Designing an antibody against a Flavobacterium TonB C-terminal domain-containing protein

How can an antibody grip a surface where acids, bases and greasy side chains sit side by side? Covering a charge strips away its water, a cost the interface has to repay. That was the problem posed by this patch of loops, strands and a little helix on a TonB C-terminal domain-containing protein from Flavobacterium. All structures and binding verdicts here were computed predictions about the interface, with no experiment behind them.

The target: MQNFLFLAIALFAFQMVSAQESTNVQDETIYYTADLEVRPEFYGGMAIFIKFIGTNYQVPDVKNLNGKVLVTFVVEKDGSLTNFKVRKDLGYGTGDEAIRVLKLSPKWKPGVLNGKNVRCAYSLPINVMGKL

The starting antibody Fv: VH: QVQLQQSDAELVKPGASVKISCKASGYTFTDFLIHWAKQKPEQGLEWIGYILPDNGKTKYNEKFKGKATLTADKSSSTAYMQLNSLTSEDSAVYFCKRESGDHWGQGTTLTVSS VL: DIQMTQSPASLSVSVGETVTITCRASENIGLDLAWYQQKQGKSPQLLVYAAEVLPDGVPSRFSGSGSGTQYSLKINSLQSEDFGSYYCQHQTFGSRTFGGGTRLEIK

This is the structural model for those sequences.
Amino acid sequence: MQNFLFLAIALFAFQMVSAQESTNVQDETIYYTADLEVRPEFYGGMAIFIKFIGTNYQVPDVKNLNGKVLVTFVVEKDGSLTNFKVRKDLGYGTGDEAIRVLKLSPKWKPGVLNGKNVRCAYSLPINVMGKL
Amino acid sequence: QVQLQQSDAELVKPGASVKISCKASGYTFTDFLIHWAKQKPEQGLEWIGYILPDNGKTKYNEKFKGKATLTADKSSSTAYMQLNSLTSEDSAVYFCKRESGDHWGQGTTLTVSS
Amino acid sequence: DIQMTQSPASLSVSVGETVTITCRASENIGLDLAWYQQKQGKSPQLLVYAAEVLPDGVPSRFSGSGSGTQYSLKINSLQSEDFGSYYCQHQTFGSRTFGGGTRLEIK
Repeated sequence: MQNFLFLAIALFAFQMVSAQESTNVQDETIYYTADLEVRPEFYGGMAIFIKFIGTNYQVPDVKNLNGKVLVTFVVEKDGSLTNFKVRKDLGYGTGDEAIRVLKLSPKWKPGVLNGKNVRCAYSLPINVMGKL
Repeated sequence: QVQLQQSDAELVKPGASVKISCKASGYTFTDFLIHWAKQKPEQGLEWIGYILPDNGKTKYNEKFKGKATLTADKSSSTAYMQLNSLTSEDSAVYFCKRESGDHWGQGTTLTVSS
Repeated sequence: DIQMTQSPASLSVSVGETVTITCRASENIGLDLAWYQQKQGKSPQLLVYAAEVLPDGVPSRFSGSGSGTQYSLKINSLQSEDFGSYYCQHQTFGSRTFGGGTRLEIK
């Protein structure tokens, strides 16, 4: 009785360790989107992502604010978003607001190369227009 | 530490073939495409094609089909480009480049002269 | 196949000047455009990717812009180390098309 139970537990732990070791062999390379067979994307596609941004992005109350906020980030192998950087900002907290909104994002579909999920650098321009 | 080390300059006769090597280190060779480019001094850079070392899959710029043959040896982590039926128009510097990131070989000068 | 038309083919300019190089794609390529700098005898180096993004370490006097079919590289307050050749490139999986290049020379 006891020996049969220990064998089952040992086999389960072996499989968990093997799966963990397999995932730990992944390299740390960050790909550009242009290099990928399948580019990372928001679930539901770009139209849903644009709506997500529009719903959550708070435009500062500044007259004649008009321009582009540019943010880069990494889409991880699991679809989580990390390593946010503001590349172009309009002032008034517009860059930090982009990062805040992106941190609300659900996981994305990760980029794919050679049938494998890979880490990908993603570039996101956001057009911001305040009150005239 | 990604490095791509190309073979030395070649001086060859017209009509001959040449095989240029690109030895990779510092990463998993089979995980990335290797691209090749040609540069003549007055014509700038031209993309030749790529190879995926994992399975030998290639794609060529139509201009270079029949001229270039791309291969890879997984055991030595080395990509190769063979150029056939050489003419003076093939005289150039040839680069290998790993897909993703900014990782270029140092270039191999090919001179085709009678 | 996509054609990339780069202009001018060469420029003769002085240190401190502002330079604009343009690249036109034969069809809409979105943000799938890179700029490379190449100094004589050296491998190309990535200067801009995704049309507008400067990799870490690239000086802020460089800027990329554009989308669709029209792209520009601007160099403000040109420095002596900026002389050399510049190439735009359309980048997708399975295809890499260069523009004809721009040689930037000291006046």

Numbering is sequential along each chain. At the start, heavy-chain Glu99 and Ser100 and light-chain Arg96 gathered around the target's helical Asp35. Heavy-chain Phe32 lay against target Tyr31, and several antibody acids paired with target lysines and arginines. This design was the first lead.

1. Light-chain T92W, F93R and R96Y gave a variant predicted to bind far worse. In CDR-L3, Phe93 had rested on target Leu36 and Glu37, and Arg96 had formed a salt bridge with target Asp35. The variant could not be placed reliably, so disruption of this loop's fit was only an inference.

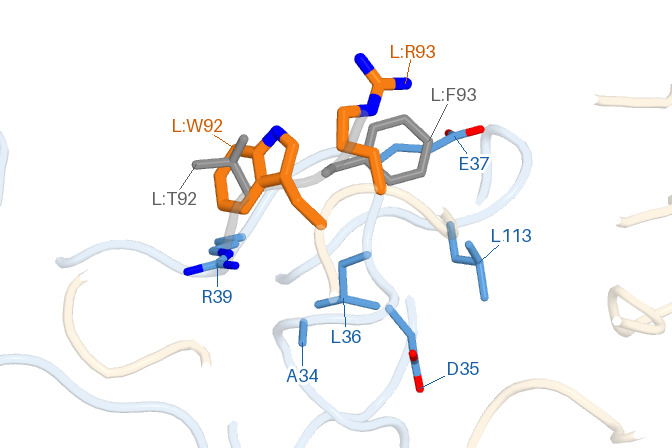
Light-chain F93R and T92W near target Ala34, Leu36 and Glu37, with old side chains gray, new ones orange and target residues blue. Only one of the repeated predictions is pictured each time, with dashes for its possible hydrogen bonds; the discussion ignores those that don't recur across predictions.

2. Heavy-chain F32Y and D54N, with light-chain L31F, were predicted to bind worse. Phe32 had covered target Thr29 and Tyr31, Asp54 had grazed target Asn114, and Leu31 had leaned on target Pro125. These looked like mild swaps, but no trustworthy complex emerged to explain the setback.

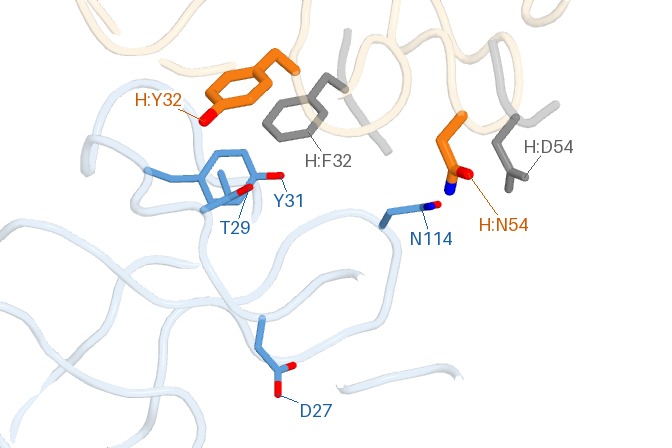
Heavy-chain F32Y and D54N beside target Thr29, Tyr31 and Asn114.

3. With heavy-chain F32K and light-chain F93Y, predicted binding was about the same, and the current lead stayed. Lys32 kept the old packing, hydrogen-bonded to target Tyr31 and paired with target Asp27. Tyr93 kept its backbone bond to target Ala34 and spread onto Asp35 and Leu113. However, heavy-chain Ser100 lost a hydrogen bond to target Asp35, so gains and losses may have cancelled.

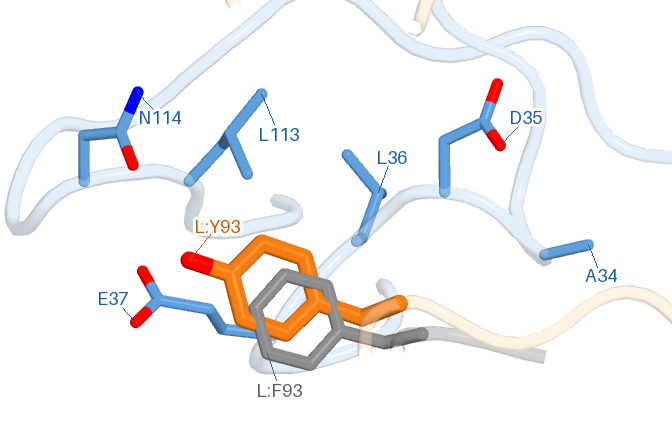
Light-chain F93Y among target Ala34, Asp35, Leu36, Glu37 and Leu113.

4. Heavy-chain F32L, D54P and S100R came next, and the variant was predicted to bind worse. Little Ser100 in CDR-H3 had nestled against target Tyr31 while hydrogen-bonding to Asp35. Arginine might seem a natural partner for that acid, but it may have been too long; there was no dependable pose to check.

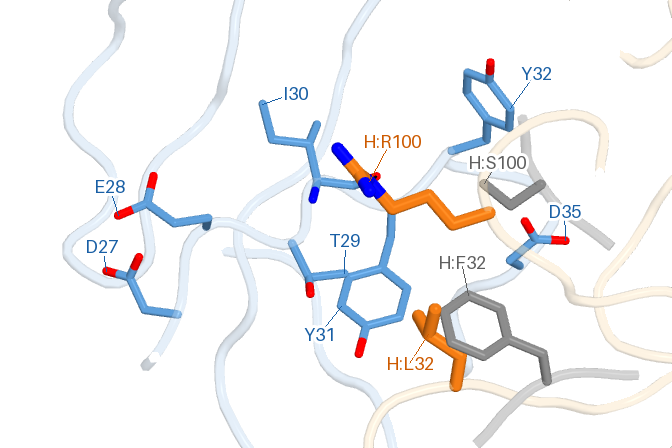
Heavy-chain S100R and F32L near target Thr29, Tyr31 and Asp35.

5. The variant with light-chain L31V, D32Y and A50Y was predicted to bind far worse. It gave up the acid that had paired with target Arg39, and put a large ring where Ala50 had brushed target Ser123. Lost charge pairing and crowding were both plausible, though the binding geometry was unresolved.

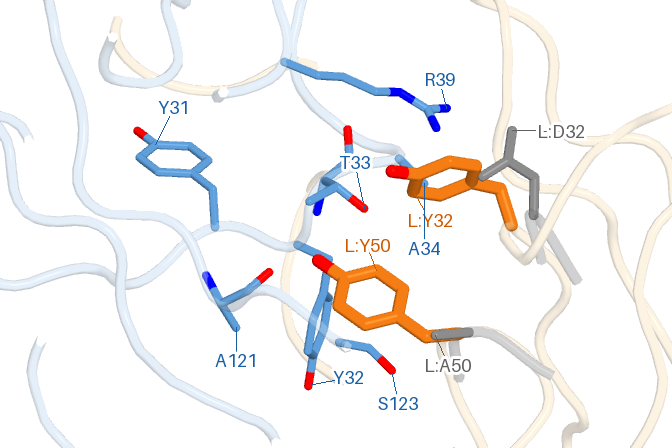
Light-chain D32Y and A50Y, laid onto the earlier pose, near target Tyr32, Arg39 and Ser123.

6. Light-chain Q91K and T92N were predicted to bind better, and both entered the current lead. Gln91 had only skimmed target Ala34 and Arg39, whereas Lys91 pressed against Ala34 and formed a salt bridge with target Asp35. Asn92 stayed as peripheral as the threonine. The new charge pair was thus the likelier contributor, apparently outweighing a hydrogen bond lost between heavy-chain Ser100 and the same aspartate.

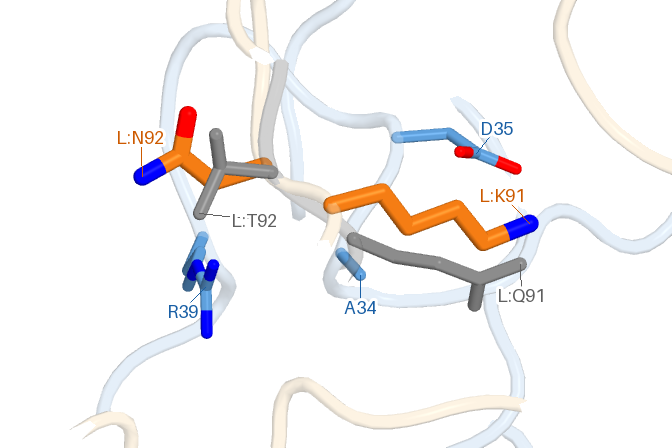
Light-chain Q91K and T92N beside target Ala34, Asp35 and Arg39.

7. After light-chain L31Y, D32E and L54M, the antibody was predicted to bind far worse. The original residues had met target Pro125, Arg39 and, faintly, Arg87, respectively. No credible pose remained, so the cause was unclear, but conserving the negative charge did not protect this combination.

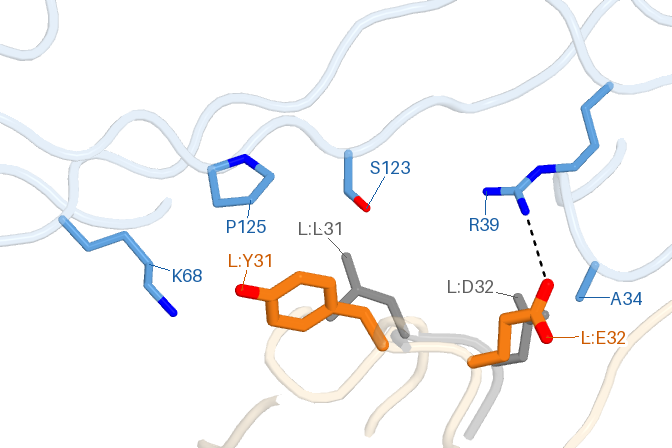
Light-chain L31Y and D32E near target Arg39, Ser123 and Pro125.

8. Heavy-chain D31Y with light-chain N92A was predicted to bind far worse. Asp31 in CDR-H1 had made a salt bridge to target Lys116 and a backbone hydrogen bond to target Asn114, while Asn92 had hardly engaged. Although the variant's placement was uncertain, suspicion fell on the missing acid.

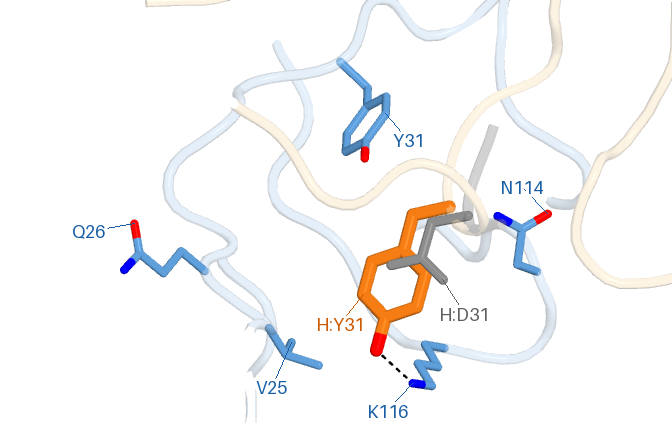
Heavy-chain D31Y near target Tyr31, Asn114 and Lys116.

9. Heavy-chain Y27F, L52F and E99I produced a variant predicted to bind far better, and all three were carried forward. Glu99 had held its negative charge close to target Asp35; Ile99 instead fitted against that residue and target Leu113, and heavy-chain Ser100 regained its hydrogen bond to the aspartate. Phe52 settled onto target Asn114, which leucine had scarcely reached, while position 27 made no lasting contact either way. Relief of repulsion plus closer packing was a reasonable reading, though no swap was tested alone.

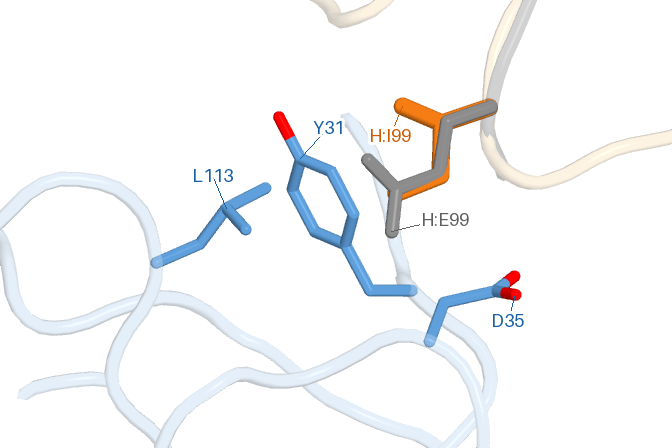
Heavy-chain E99I, with the old binder laid onto the new pose, beside target Tyr31, Asp35 and Leu113.

10. Combining heavy-chain F32Y and D54T with light-chain D32G made predicted binding far worse. The tyrosine kept its packing and added a hydrogen bond to target Thr29, and Thr54 lost only a glancing contact with target Asn114. Glycine, however, erased the salt bridge to target Arg39, probably the costliest change.

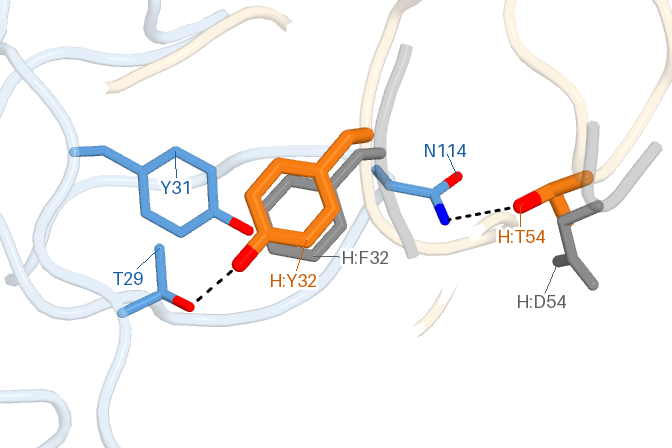
Heavy-chain F32Y and D54T beside target Thr29, Tyr31 and Asn114.

11. Light-chain G30R, F93Y and R96S left predicted binding essentially unchanged and were not kept. Arg30 found no stable partner, Tyr93 reproduced the phenylalanine's contacts, and Ser96 gave up the salt bridge to target Asp35. Why was that tolerated? Perhaps light-chain Lys91 already satisfied the acid, or a new hydrogen bond from light-chain Asn92 to target Arg39 compensated.

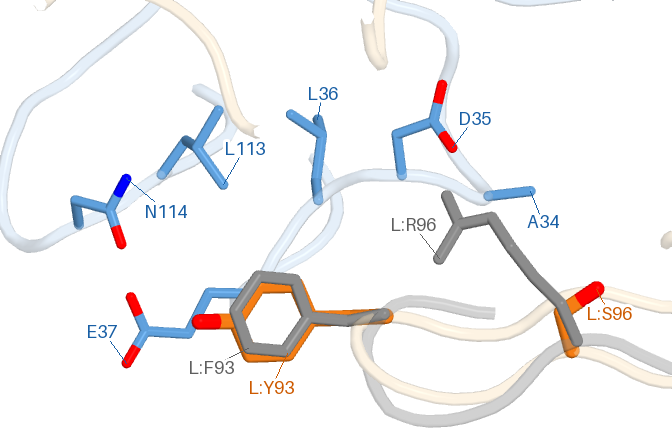
Light-chain F93Y and R96S around target Asp35, Leu36, Glu37 and Leu113.

12. The variant carrying heavy-chain F32W and S100R and light-chain L31F was predicted to bind far worse. Trp32 retained the old packing, and Phe31 reached target Pro125. Arg100 lay along target Ile30, Tyr31 and Tyr32, bonding to the Ile30 backbone, but abandoned serine's hydrogen bonds to target Asp35. Light-chain Lys91 lost its bridge to that acid too, suggesting that the added contacts could not repay leaving it less well partnered.

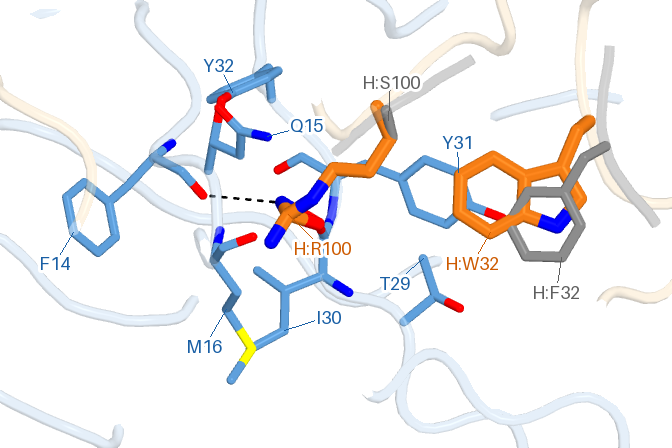
Heavy-chain S100R and F32W near target Thr29, Ile30, Tyr31 and Tyr32.

13. With heavy-chain F32R, I99G and S100R, the design was predicted to bind far worse. Arg32 traded packing against target Tyr31 for a bond to the Ile30 backbone, Gly99 left target Leu113, and Arg100 only grazed target Asp35. The whole antibody shifted, gaining some heavy-chain contacts but breaking light-chain ones with target Tyr32, Asp35 and Arg87. Reshaping CDR-H3 may have unseated both chains.

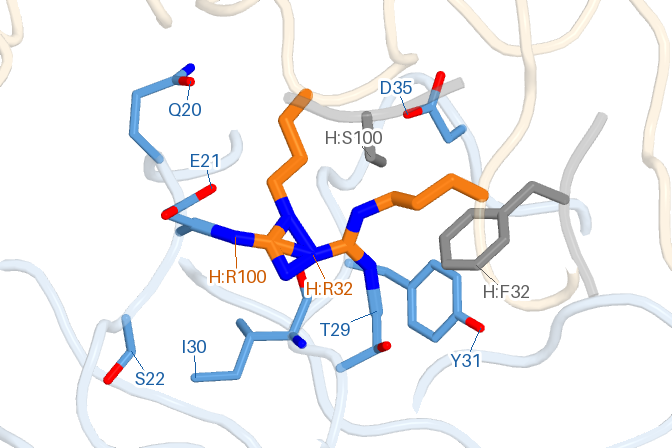
Heavy-chain S100R and F32R near target Thr29, Ile30, Tyr31 and Asp35.

14. Light-chain L31N, P55Q and N92V were predicted to bind better and joined the current lead. Positions 31 and 92 remained marginal, but Gln55 in CDR-L2 hydrogen-bonded to target Tyr32, where proline had offered no steady contact. Heavy-chain Ser100 also exchanged a bond to target Asp35 for one to the Ile30 backbone. Glutamine's reach and polar amide offered the simplest explanation, though an unproven one.

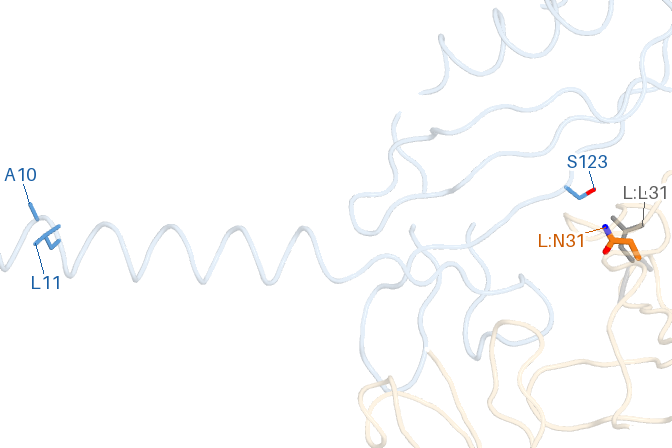
Light-chain L31N near target Ala10, Leu11 and Ser123.

15. Light-chain N31H and V53I yielded a variant predicted to bind worse. His31 lost a faint contact with target Ser123, while Ile53 extended valine's packing from target Thr72 and Arg87 to Leu70 and Ser123. Yet light-chain Glu52 came off target Leu70, light-chain Asp56 lost its bridge to target Arg87, and heavy-chain Ser100 released target Ile30. One extra carbon may have displaced useful neighbours.

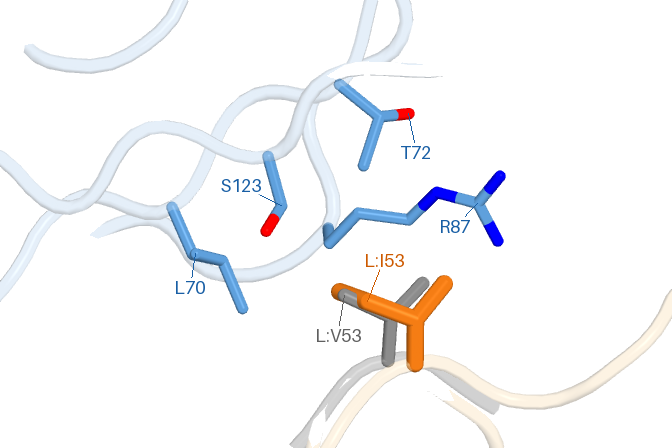
Light-chain V53I against target Leu70, Thr72, Arg87 and Ser123.

16. Heavy-chain D31Y, together with light-chain D32W and F93W, was predicted to bind far worse. These swaps removed the partners of target Lys116 and Arg39 and enlarged the ring that had covered target Leu36 and Leu113. No convincing complex was found, but neutral rings could not have replaced those salt bridges.

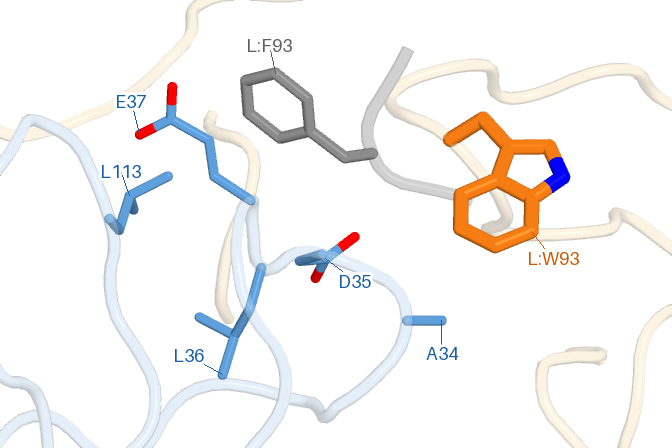
Light-chain F93W, laid onto the earlier pose, beside target Asp35, Leu36, Glu37 and Leu113.

17. Heavy-chain I99K and light-chain V92M made predicted binding far worse. Lys99 formed no salt bridge with target Asp35; it lay against target Tyr31, surrendering isoleucine's packing on Asp35 and Leu113. Met92 remained peripheral, while packing loosened at heavy-chain Ser100 and light-chain Val53 and Lys91. Position 99 seemed to favor nonpolar bulk over either charge.

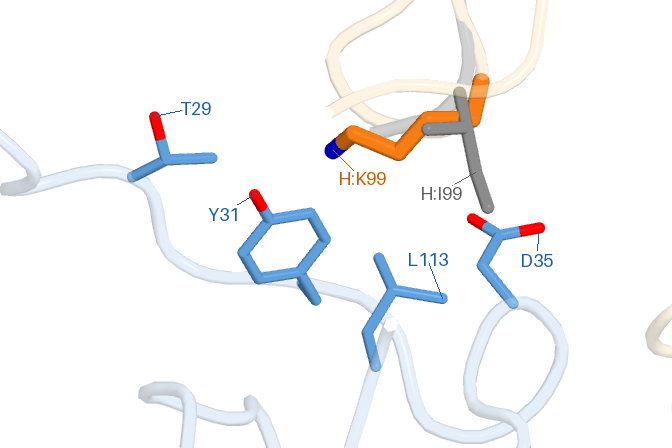
Heavy-chain I99K near target Tyr31, Asp35 and Leu113.

The best design was variant 14, predicted to bind far better than the start, with a confidently modelled interface. It carried heavy-chain Y27F, L52F and E99I, and light-chain L31N, P55Q, Q91K and T92V.

Its sequence: VH: QVQLQQSDAELVKPGASVKISCKASGFTFTDFLIHWAKQKPEQGLEWIGYIFPDNGKTKYNEKFKGKATLTADKSSSTAYMQLNSLTSEDSAVYFCKRISGDHWGQGTTLTVSS VL: DIQMTQSPASLSVSVGETVTITCRASENIGNDLAWYQQKQGKSPQLLVYAAEVLQDGVPSRFSGSGSGTQYSLKINSLQSEDFGSYYCQHKVFGSRTFGGGTRLEIK

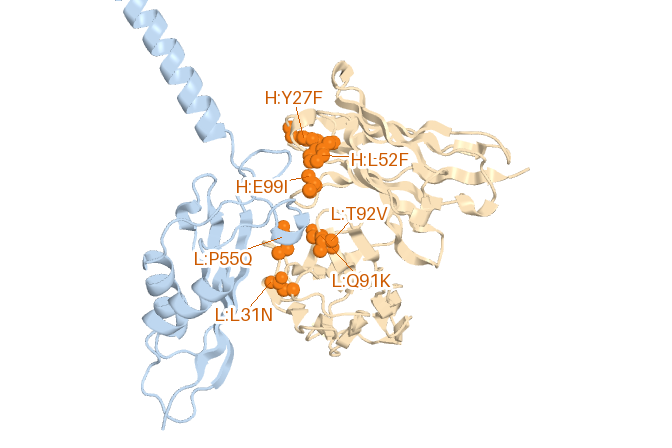
The final complex, with the target pale blue, the binder pale orange and side chains that differ from the start as orange spheres.

So what did this target want? Around its Asp35 and Leu113, the predictions favored a positive charge at light-chain 91, a nonpolar side chain at heavy-chain 99, a small polar one at heavy-chain 100, and phenylalanine or tyrosine at light-chain 93. Farther out, they favored acids at heavy-chain 31 and light-chain 32, 52 and 56, facing target Lys116, Arg39, Lys68 and the Lys85–Arg87 pair, respectively. Heavy-chain Phe32 and Phe52 supplied packing, while light-chain Leu46, Tyr49 and the hydrogen-bonding Gln55 held target Tyr32.

The predictions argued against replacing the aspartates at heavy-chain 31 and light-chain 32, against charge or glycine at heavy-chain 99, against arginine at heavy-chain 100, and against extra bulk at light-chain 31 or 53. Because swaps always came in groups, each preference remained an inference. Overall, new contacts tended to improve predicted binding only when the existing salt bridges survived.